Student: The target is the urease accessory protein UreE from Poribacteria bacterium: MIVVEKIITTPRDLFSSERDSLPLDWEARQKCRQRLKTVAGREVGLALPTGTVLSPGDVLYRDEEVEIVIEGVDEKVIVMHPQTRKEFGLACHQIGNLHRPIGFDGDAILIPYEPVLEKQFERFGFKYTLERRIFTHASRQTLPHSHVR

The starting design is a 74-residue minibinder: GYEDLTEEEQIEAFLEAAEEFLEDPEEVTFPFDEGSSEALFAILQYLMPGVSLTLTYDEETDTFTVTKDEDYNQ

Modelled complex:
């Protein structure tokens, strides 16, 4: 079993014979401690620092034989198009109040599907669509524990 | 305080905090609730790619602070 304690951030200094992947949805990418099986059937144990959020494209392991990369999966998302600065602020404020992760694509706000948010967006008359997309967190961390006490 | 503001005033304070940090990114403390603070933090991370930011909570003041991390090893 390959044990992963950190994301590889150094530039590639060798080529791997194989590229393997871990396809994970938005929720699984927040689980810093879990046991997974790659597409090629390799067992991987994540032991990442608490609060780590994985993004599509993150490299978990690299040697001359294999590179293991996080992949996103298509999942149901709300894509909201704010028409004004105030719509943007209201939408983000409401998403935060529901503790949903938030993502961005250009001027659009992306949220993993939540029926309560959809109803709120309809009630406010916000322009949105329901799409199947790879969701990427805007924040690489969930709210950290306080260190000032 | 913030909770005494109307929803419209709260949204304006939220947007002003984001704009203040973008103009002079060092440290901003705000009395927003946890969810609003997480949303603001996500916005700032999106608008400032390549900048390391930290969100902290102070129980004594019931406030959240966004800080630009110093780059010691980059």
């Amino acid at each position: 079993m390959i044990v992963v304690e950190k994301i590889i951030t150094t530039p590639r200094d060798l080529f791997s014979s194989e590229r393997d992947s871990l396809p994970l949805d938005w929720e699984a990418r927040q689980k810093c401690r879990q046991r997974l099986k790659t597409v090629a059937g390799r067992e991987v144990g994540l032991a990442l620092p608490t609060g780590t959020v994985l993004s599509p494209g993150d490299v978990l392991y690299r040697d001359e034989e294999v590179e293991i990369v996080i992949e996103g999966v298509d999942e149901k998302v709300i894509v909201m198009h704010p028409q004004t600065r105030k719509e943007f602020g209201l939408a983000c404020h409401q998403i935060g109040n529901l503790h949903r992760p938030i993502g961005f694509d250009g001027d659009a706000i992306l949220i993993p599907y939540e029926p309560v948010l959809e109803k709120q967006f309809e009630r406010f008359g916000f322009k949105y669509t329901l799409e199947r997309r790879i969701f990427t967190h805007a924040s690489r961390q969930t709210l950290p524990h306080s260190h000032v006490r | 305080g913030y909770e005494d503001l109307t929803e419209e005033e709260q949204i304006e304070a939220f947007l002003e905090a984001a704009e203040e940090f973008l103009e002079d990114p060092e440290e901003v403390t705000f009395p927003f609730d946890e969810g609003s603070s997480e949303a603001l933090f996500a916005i700032l991370q999106y608008l400032m790619p390549g900048v390391s930011l930290t969100l902290t909570y102070d129980e004594e003041t019931d406030t959240f602070t966004v800080t630009k991390d110093e780059d010691y090893n980059q």

What does the site look like?

Tutor: It spans a target helix carrying R85, F88, C92 and H93, a strand carrying F104, and a loop around L143. The binder's first helix lies against the target helix, its second reaches all three regions, and its strands meet L143. Residues numbered above 74 are always the target's. All effects on binding are estimated from modeled structures and have not been tested experimentally. Each design is compared with the best so far, the template.

Student: Is the design with E8Y, I11Q and E60S better, worse or the same?

Tutor: About the same in the prediction, so the template stays. In the first helix, Y8 only grazes target K86, where E8 forms a salt bridge, and polar Q11 keeps I11's contact with L90 but not G89. Loop position 60 makes no lasting contact. A new salt bridge from binder E7 to R123 may offset these losses and others at R85.

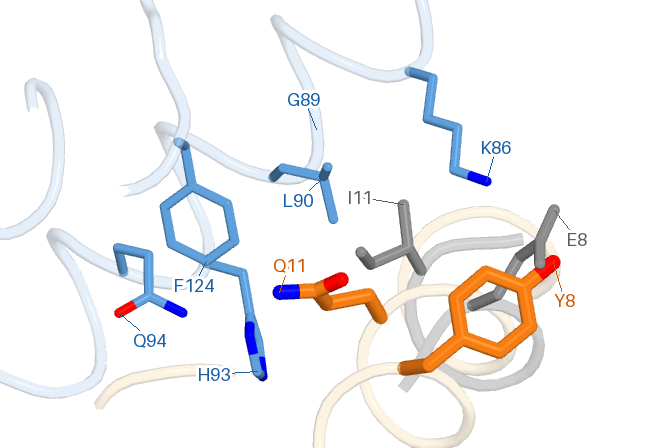
I11Q and E8Y near target K86, G89 and L90, with old side chains gray, new ones orange and target residues blue. Each close-up shows one of several predicted models, with close polar atoms joined by dashes; the text goes by what most predictions agree on, which may be fewer bonds.

Student: Where does E38S with I43A land relative to the template?

Tutor: On par, as modeled, so neither is kept. Both shorten second-helix side chains: S38 lets go of target L143, and A43 keeps F88 but loses C92. Contacts with R85 also go, while binder F14 and L47 pick up G89 and F88, perhaps compensating.

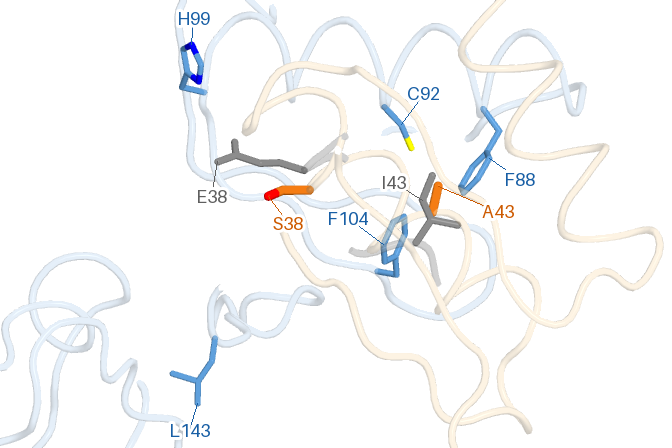
I43A and E38S near target F88, C92 and L143.

Student: Would E12L, L55G and D58E change binding?

Tutor: Yes, it is predicted to weaken. Leucine cannot form E12's salt bridge to target R85, and glycine removes the strand side chain resting on L143; D58 has no steady contact. Either loss could matter, but the design has no reliable placement to inspect.

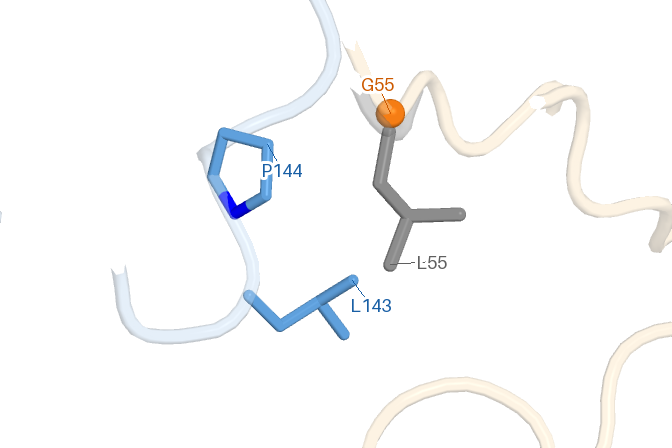
L55G overlaid on the template's pose, near target L143 and P144.

Student: So if I introduce Y46I and D58Y, does binding go down?

Tutor: Yes, predicted binding drops. In the template, second-helix Y46 lies against target F104 and hydrogen-bonds to the G106 backbone. Isoleucine has neither ring nor hydroxyl, making it the likelier cause, though D58Y comes with it and the new contacts are uncertain.

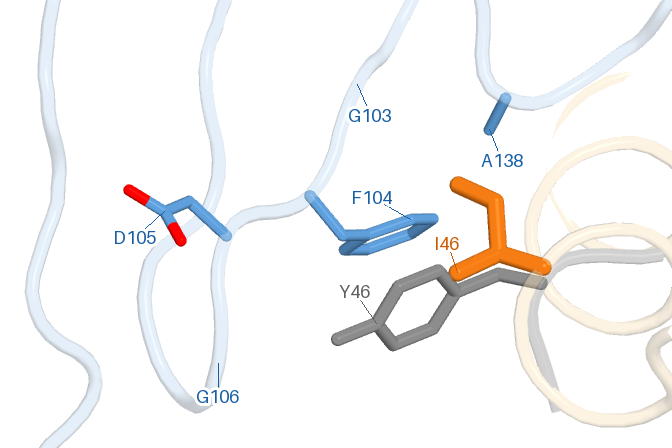
Y46I overlaid on the template's pose, near target F104 and G106.

Student: Does I11V with L55I favor binding or disfavor it?

Tutor: It favors it greatly in the prediction, and this becomes the template. The smaller V11 keeps target G89 and L90 and adds H93, while I55 still meets L143. Binder E7 gains contact with L90, though Q45 loses its hydrogen bond to S139. Valine may let the helices sit closer, but the two replacements cannot be credited separately.

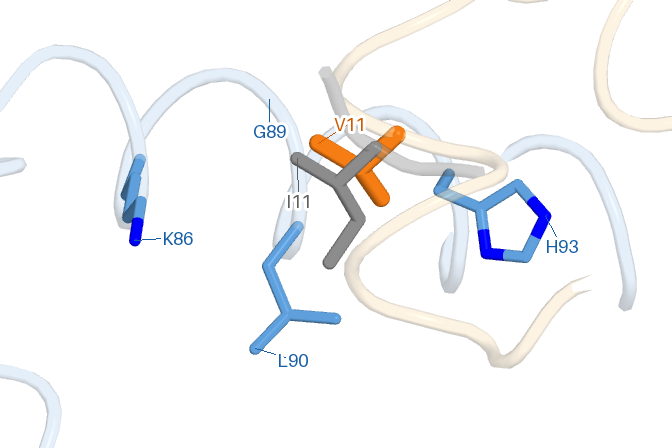
I11V near target G89, L90 and H93.

Student: Before I put V11F, E19D and E34S on the order sheet, do they hurt binding?

Tutor: Yes, predicted binding suffers badly, with no clear binding arrangement. Phenylalanine may crowd the target helix where valine fits. The shorter D19 may miss E19's partner R85, and S34 may lose E34's contact with H99.

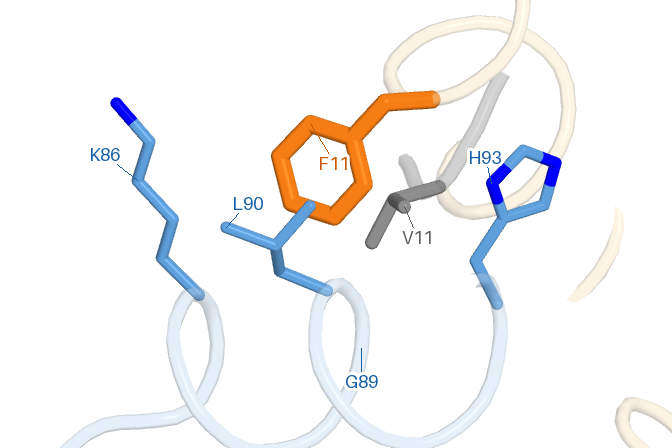
V11F near target G89, L90 and H93.

Student: Is Y46I alone better, worse or the same?

Tutor: Far worse, as computed. The binder cannot be placed reliably, but this time the replacement is isolated. That suggests a branched aliphatic side chain cannot stand in for tyrosine at target F104 and G106.

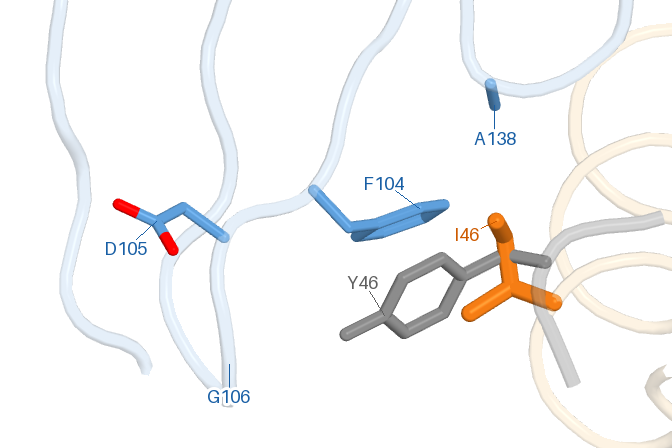
Y46I near target F104, D105 and G106.

Student: Where does E8Q with A42Q land?

Tutor: Far below the template in predicted binding. Neutral Q8 loses the salt bridge to target K86. Second-helix A42 nestles against I102, whereas the longer Q42 only brushes A138. The binder shifts, and its E38, I55 and F64 all leave L143, possibly because glutamine lacks room at 42.

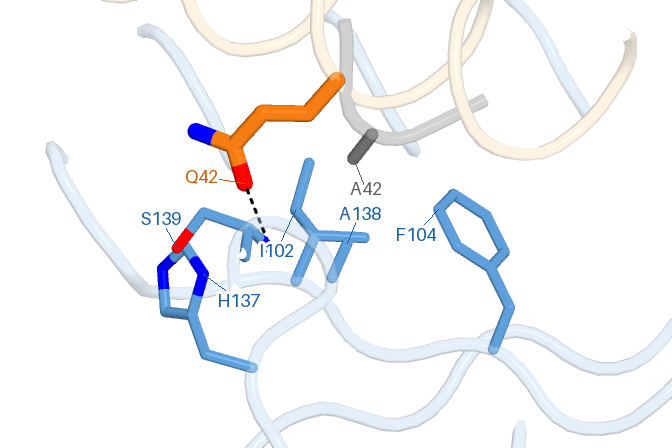
A42Q near target I102 and A138.

Student: Would the binder hold on any differently with E8D and Y46L?

Tutor: Yes, it is expected to bind much more weakly, and its position is unresolved. Aspartate keeps the charge facing target K86 but has less reach. Leucine, like isoleucine, offers no ring for F104 and no hydroxyl for G106.

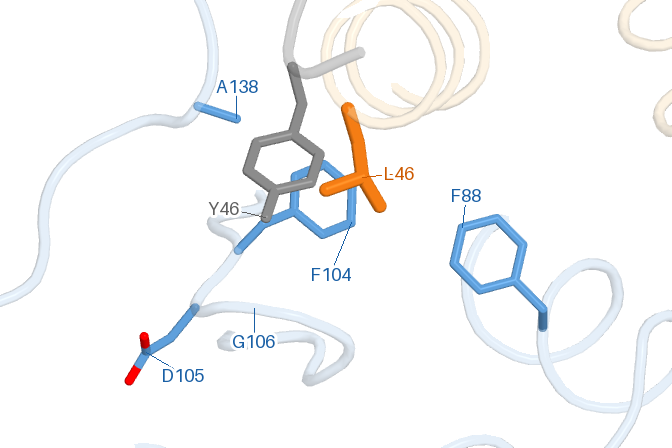
Y46L near target F88, F104 and G106.

Student: If I introduce E7W, does binding go down?

Tutor: Yes, it drops sharply in the prediction. First-helix W7 keeps contact with target L90 and adds F124, and binder S36 gains a hydrogen bond to N97. These contacts do not explain the drop; touching more of the target is no guarantee of improvement.

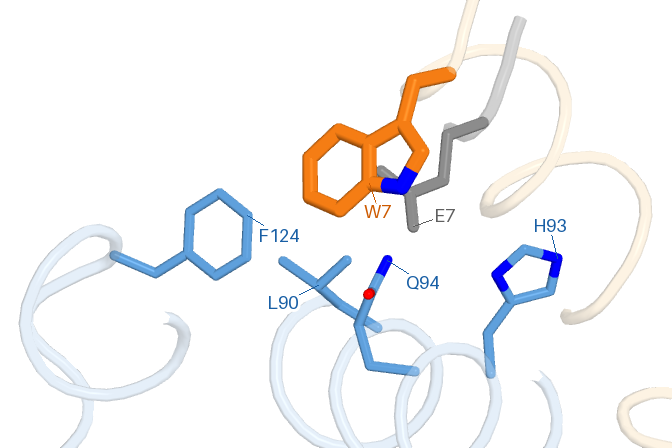
E7W near target L90 and F124.

Student: Does A39H with F41R favor binding or disfavor it?

Tutor: It strongly disfavors modeled binding. In the template's second helix, A39 sits just beside target C92 and I102, and F41 rests on S139. Histidine may be too bulky, and arginine trades a ring for a flexible charge, but there is no dependable structure to check either idea.

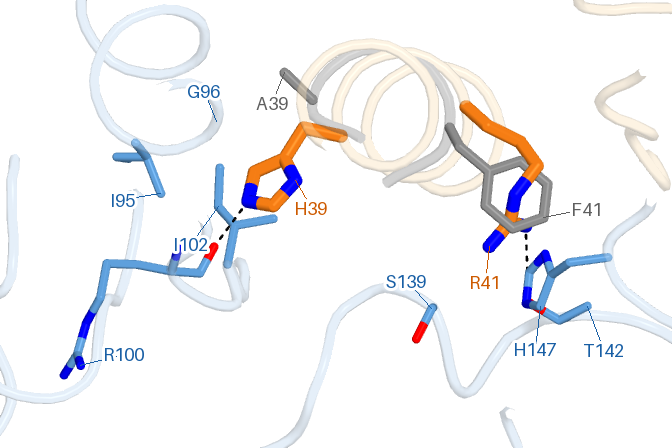
A39H and F41R near target G96, I102 and S139.

Student: Before I order I43V, does it hurt binding?

Tutor: No, it is predicted to help, and it joins the template. Valine keeps target F88 and C92 with one less carbon. Binder Q10 takes over from S36 in hydrogen-bonding to H93, E12 takes over from E8 at K86, and F14 leaves H93. The smaller side chain may let the interface settle differently.

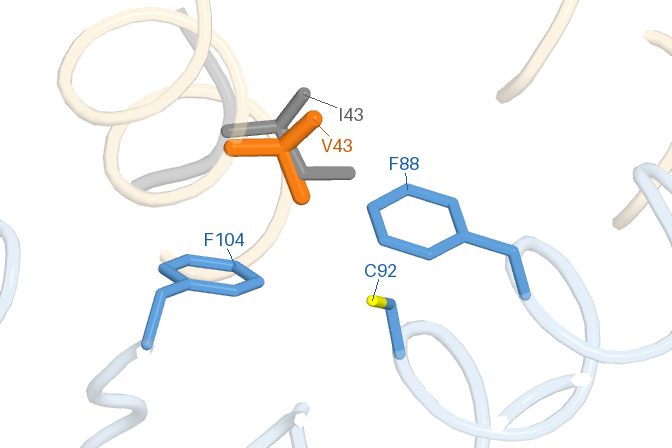
I43V near target F88, C92 and F104.

Student: Is Y2F better, worse or the same?

Tutor: Worse, by prediction. This loop residue loses its hydroxyl and its hydrogen bond to target H93, suggesting that the bond is useful in this template. Binder E12's salt bridge to K86 and E38's hydrogen bond to the L143 backbone also disappear.

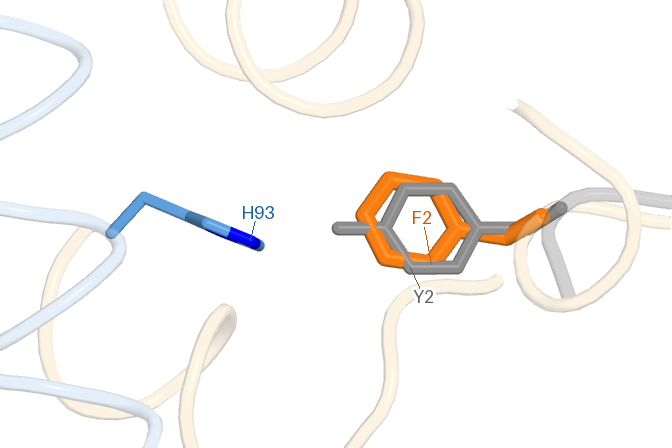
Y2F near target H93.

Student: Where does F41S land?

Tutor: Below the template, as modeled. F41 covers target loop residues S139 and Q141, while serine scarcely reaches S139. Contacts at H93 rearrange and the K86 salt bridge goes, but the loss of the ring's broad surface is a plausible cause.

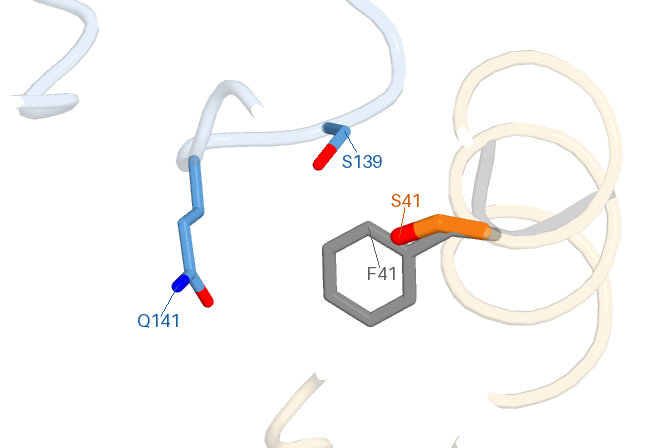
F41S near target S139 and Q141.

Student: Would E34I with Y46W make any difference?

Tutor: Yes, predicted binding is much weaker, with no trustworthy placement. E34 touches target L143 in the template, and branched isoleucine may fit there poorly. Tryptophan is aromatic, but it is larger than tyrosine and lacks the hydroxyl for G106. Either could be responsible.

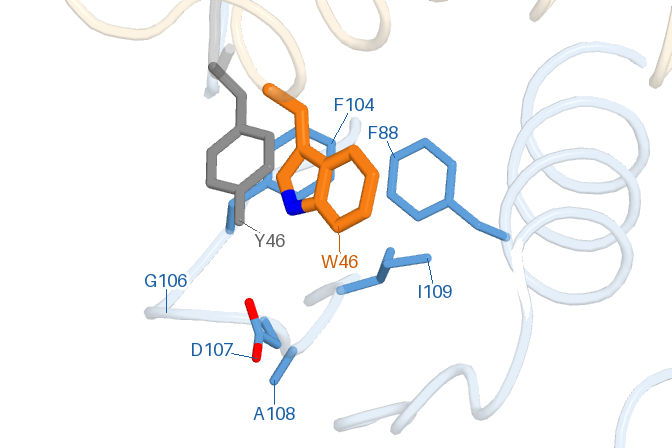
Y46W overlaid on the template's pose, near target F88, F104 and G106.

Student: So with F14W and E38I, does binding go down?

Tutor: Yes, computed binding falls steeply. First-helix W14 keeps target C92 and adds G89. I38 still touches L143 but cannot make glutamate's hydrogen bond to its backbone. Binder Q10 and E12 also lose H93 and K86, so both added bulk and lost polar contacts may contribute.

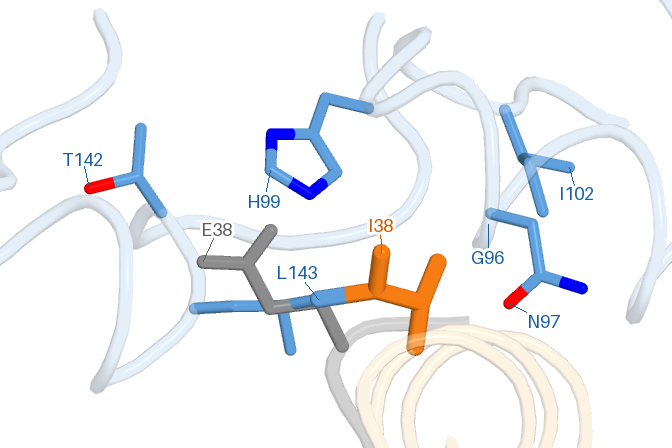
E38I near target H99, T142 and L143.

Student: Do P31A, E34Q and S36F favor binding or disfavor it?

Tutor: They favor it in the prediction, and all three enter the template. Where S36 only skims the target helix, F36 lies against C92 and H93. Neutral Q34 keeps L143 and adds H147 and V148, while loop position 31 has no lasting contact either way. The added packing may outweigh losses that include binder Y2's bond to H93 and V43's contact with C92, though no replacement is isolated.

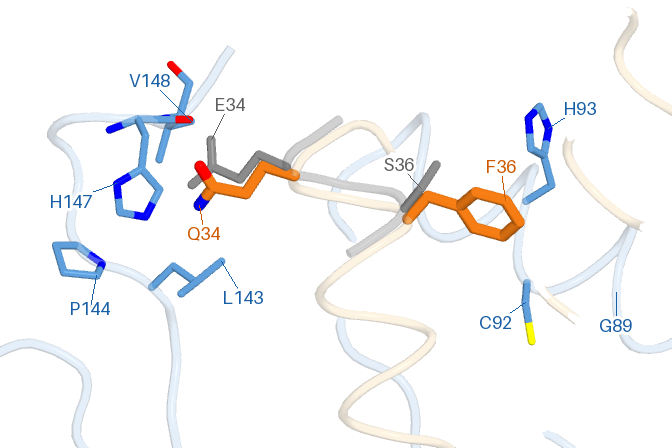
E34Q and S36F near target C92, H93, L143, H147 and V148.

Student: Before I order E8K with F64M, does the pair hurt?

Tutor: Yes, expected binding suffers greatly, and the new contacts are unclear. E8 only grazes target K86 by now, but lysine could repel it. Methionine replaces a rigid strand ring against L143 with a flexible chain, which may pack less well.

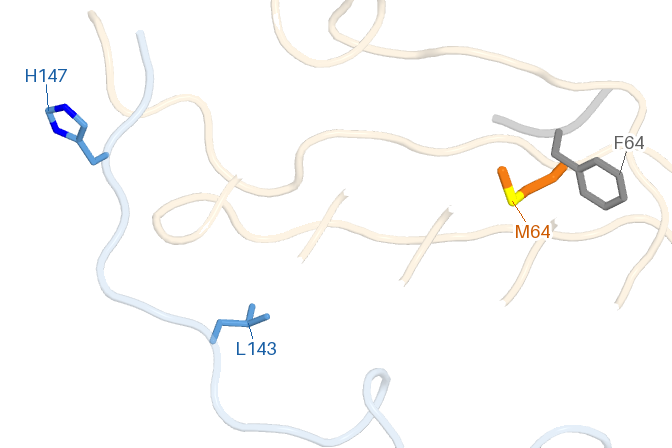
F64M near target L143 and H147.

Student: Is the design with Q10S, Q34I and Y57S better, worse or the same?

Tutor: Far worse, as predicted, with no settled placement. In the template, Q10 hydrogen-bonds to target H93, Q34 meets L143, H147 and V148, and strand residue Y57 leans on H147. The serines are probably too short for those roles, and isoleucine changes both shape and polarity.

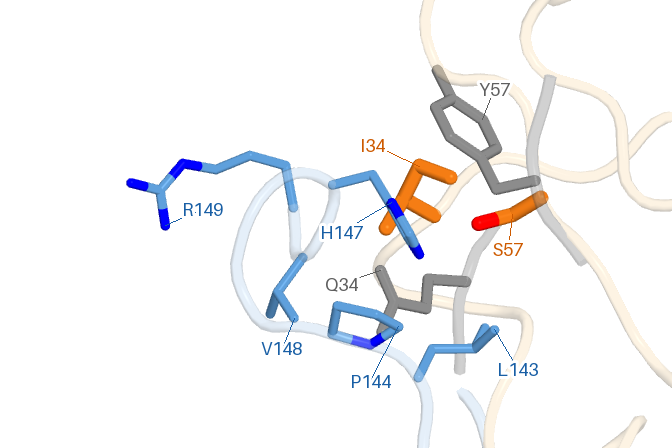
Q34I and Y57S overlaid on the template's pose, near target L143, H147 and V148.

Student: Which design is best overall?

Tutor: The one carrying I11V, P31A, E34Q, S36F, I43V and L55I, which has a confidently modeled interface and is predicted to bind far better than the start: GYEDLTEEEQVEAFLEAAEEFLEDPEEVTFAFDQGFSEALFAVLQYLMPGVSLTITYDEETDTFTVTKDEDYNQ

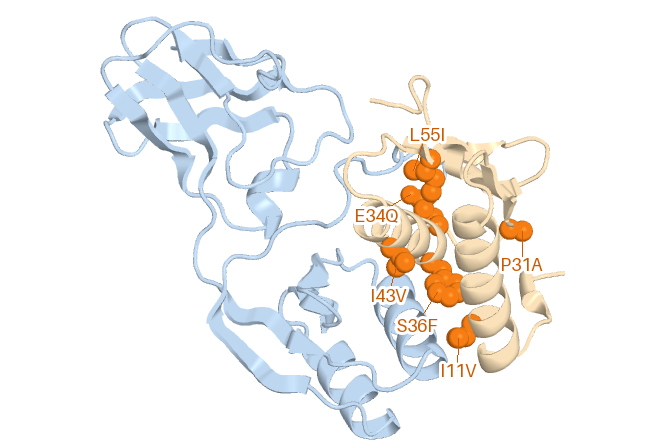
The final complex, with the target pale blue, the binder pale orange and side chains that differ from the start as orange spheres.

Student: What does this target want from a binder?

Tutor: The predictions favor compact hydrophobic side chains along the target helix: V11 against G89, L90 and H93, and V43 against F88 and nearby F104. Binder F14 and F36 cover C92, Q10 hydrogen-bonds to H93, and acidic E12 and E19 pair with R85. At target F104 and G106, they favor Y46, with both ring and hydroxyl. Along the target loop, the best design combines polar Q34 and E38 with packing from F41, I55, Y57 and F64.

Single replacements argue against isoleucine at 46, tryptophan at 7, serine at 41 and, at least while Y2 bonds to H93, phenylalanine at 2. Less directly, the combined replacements suggest avoiding leucine or tryptophan at 46, extra bulk at 11, 14, 39 and 42, and stripping back the strand side chains that face the target loop.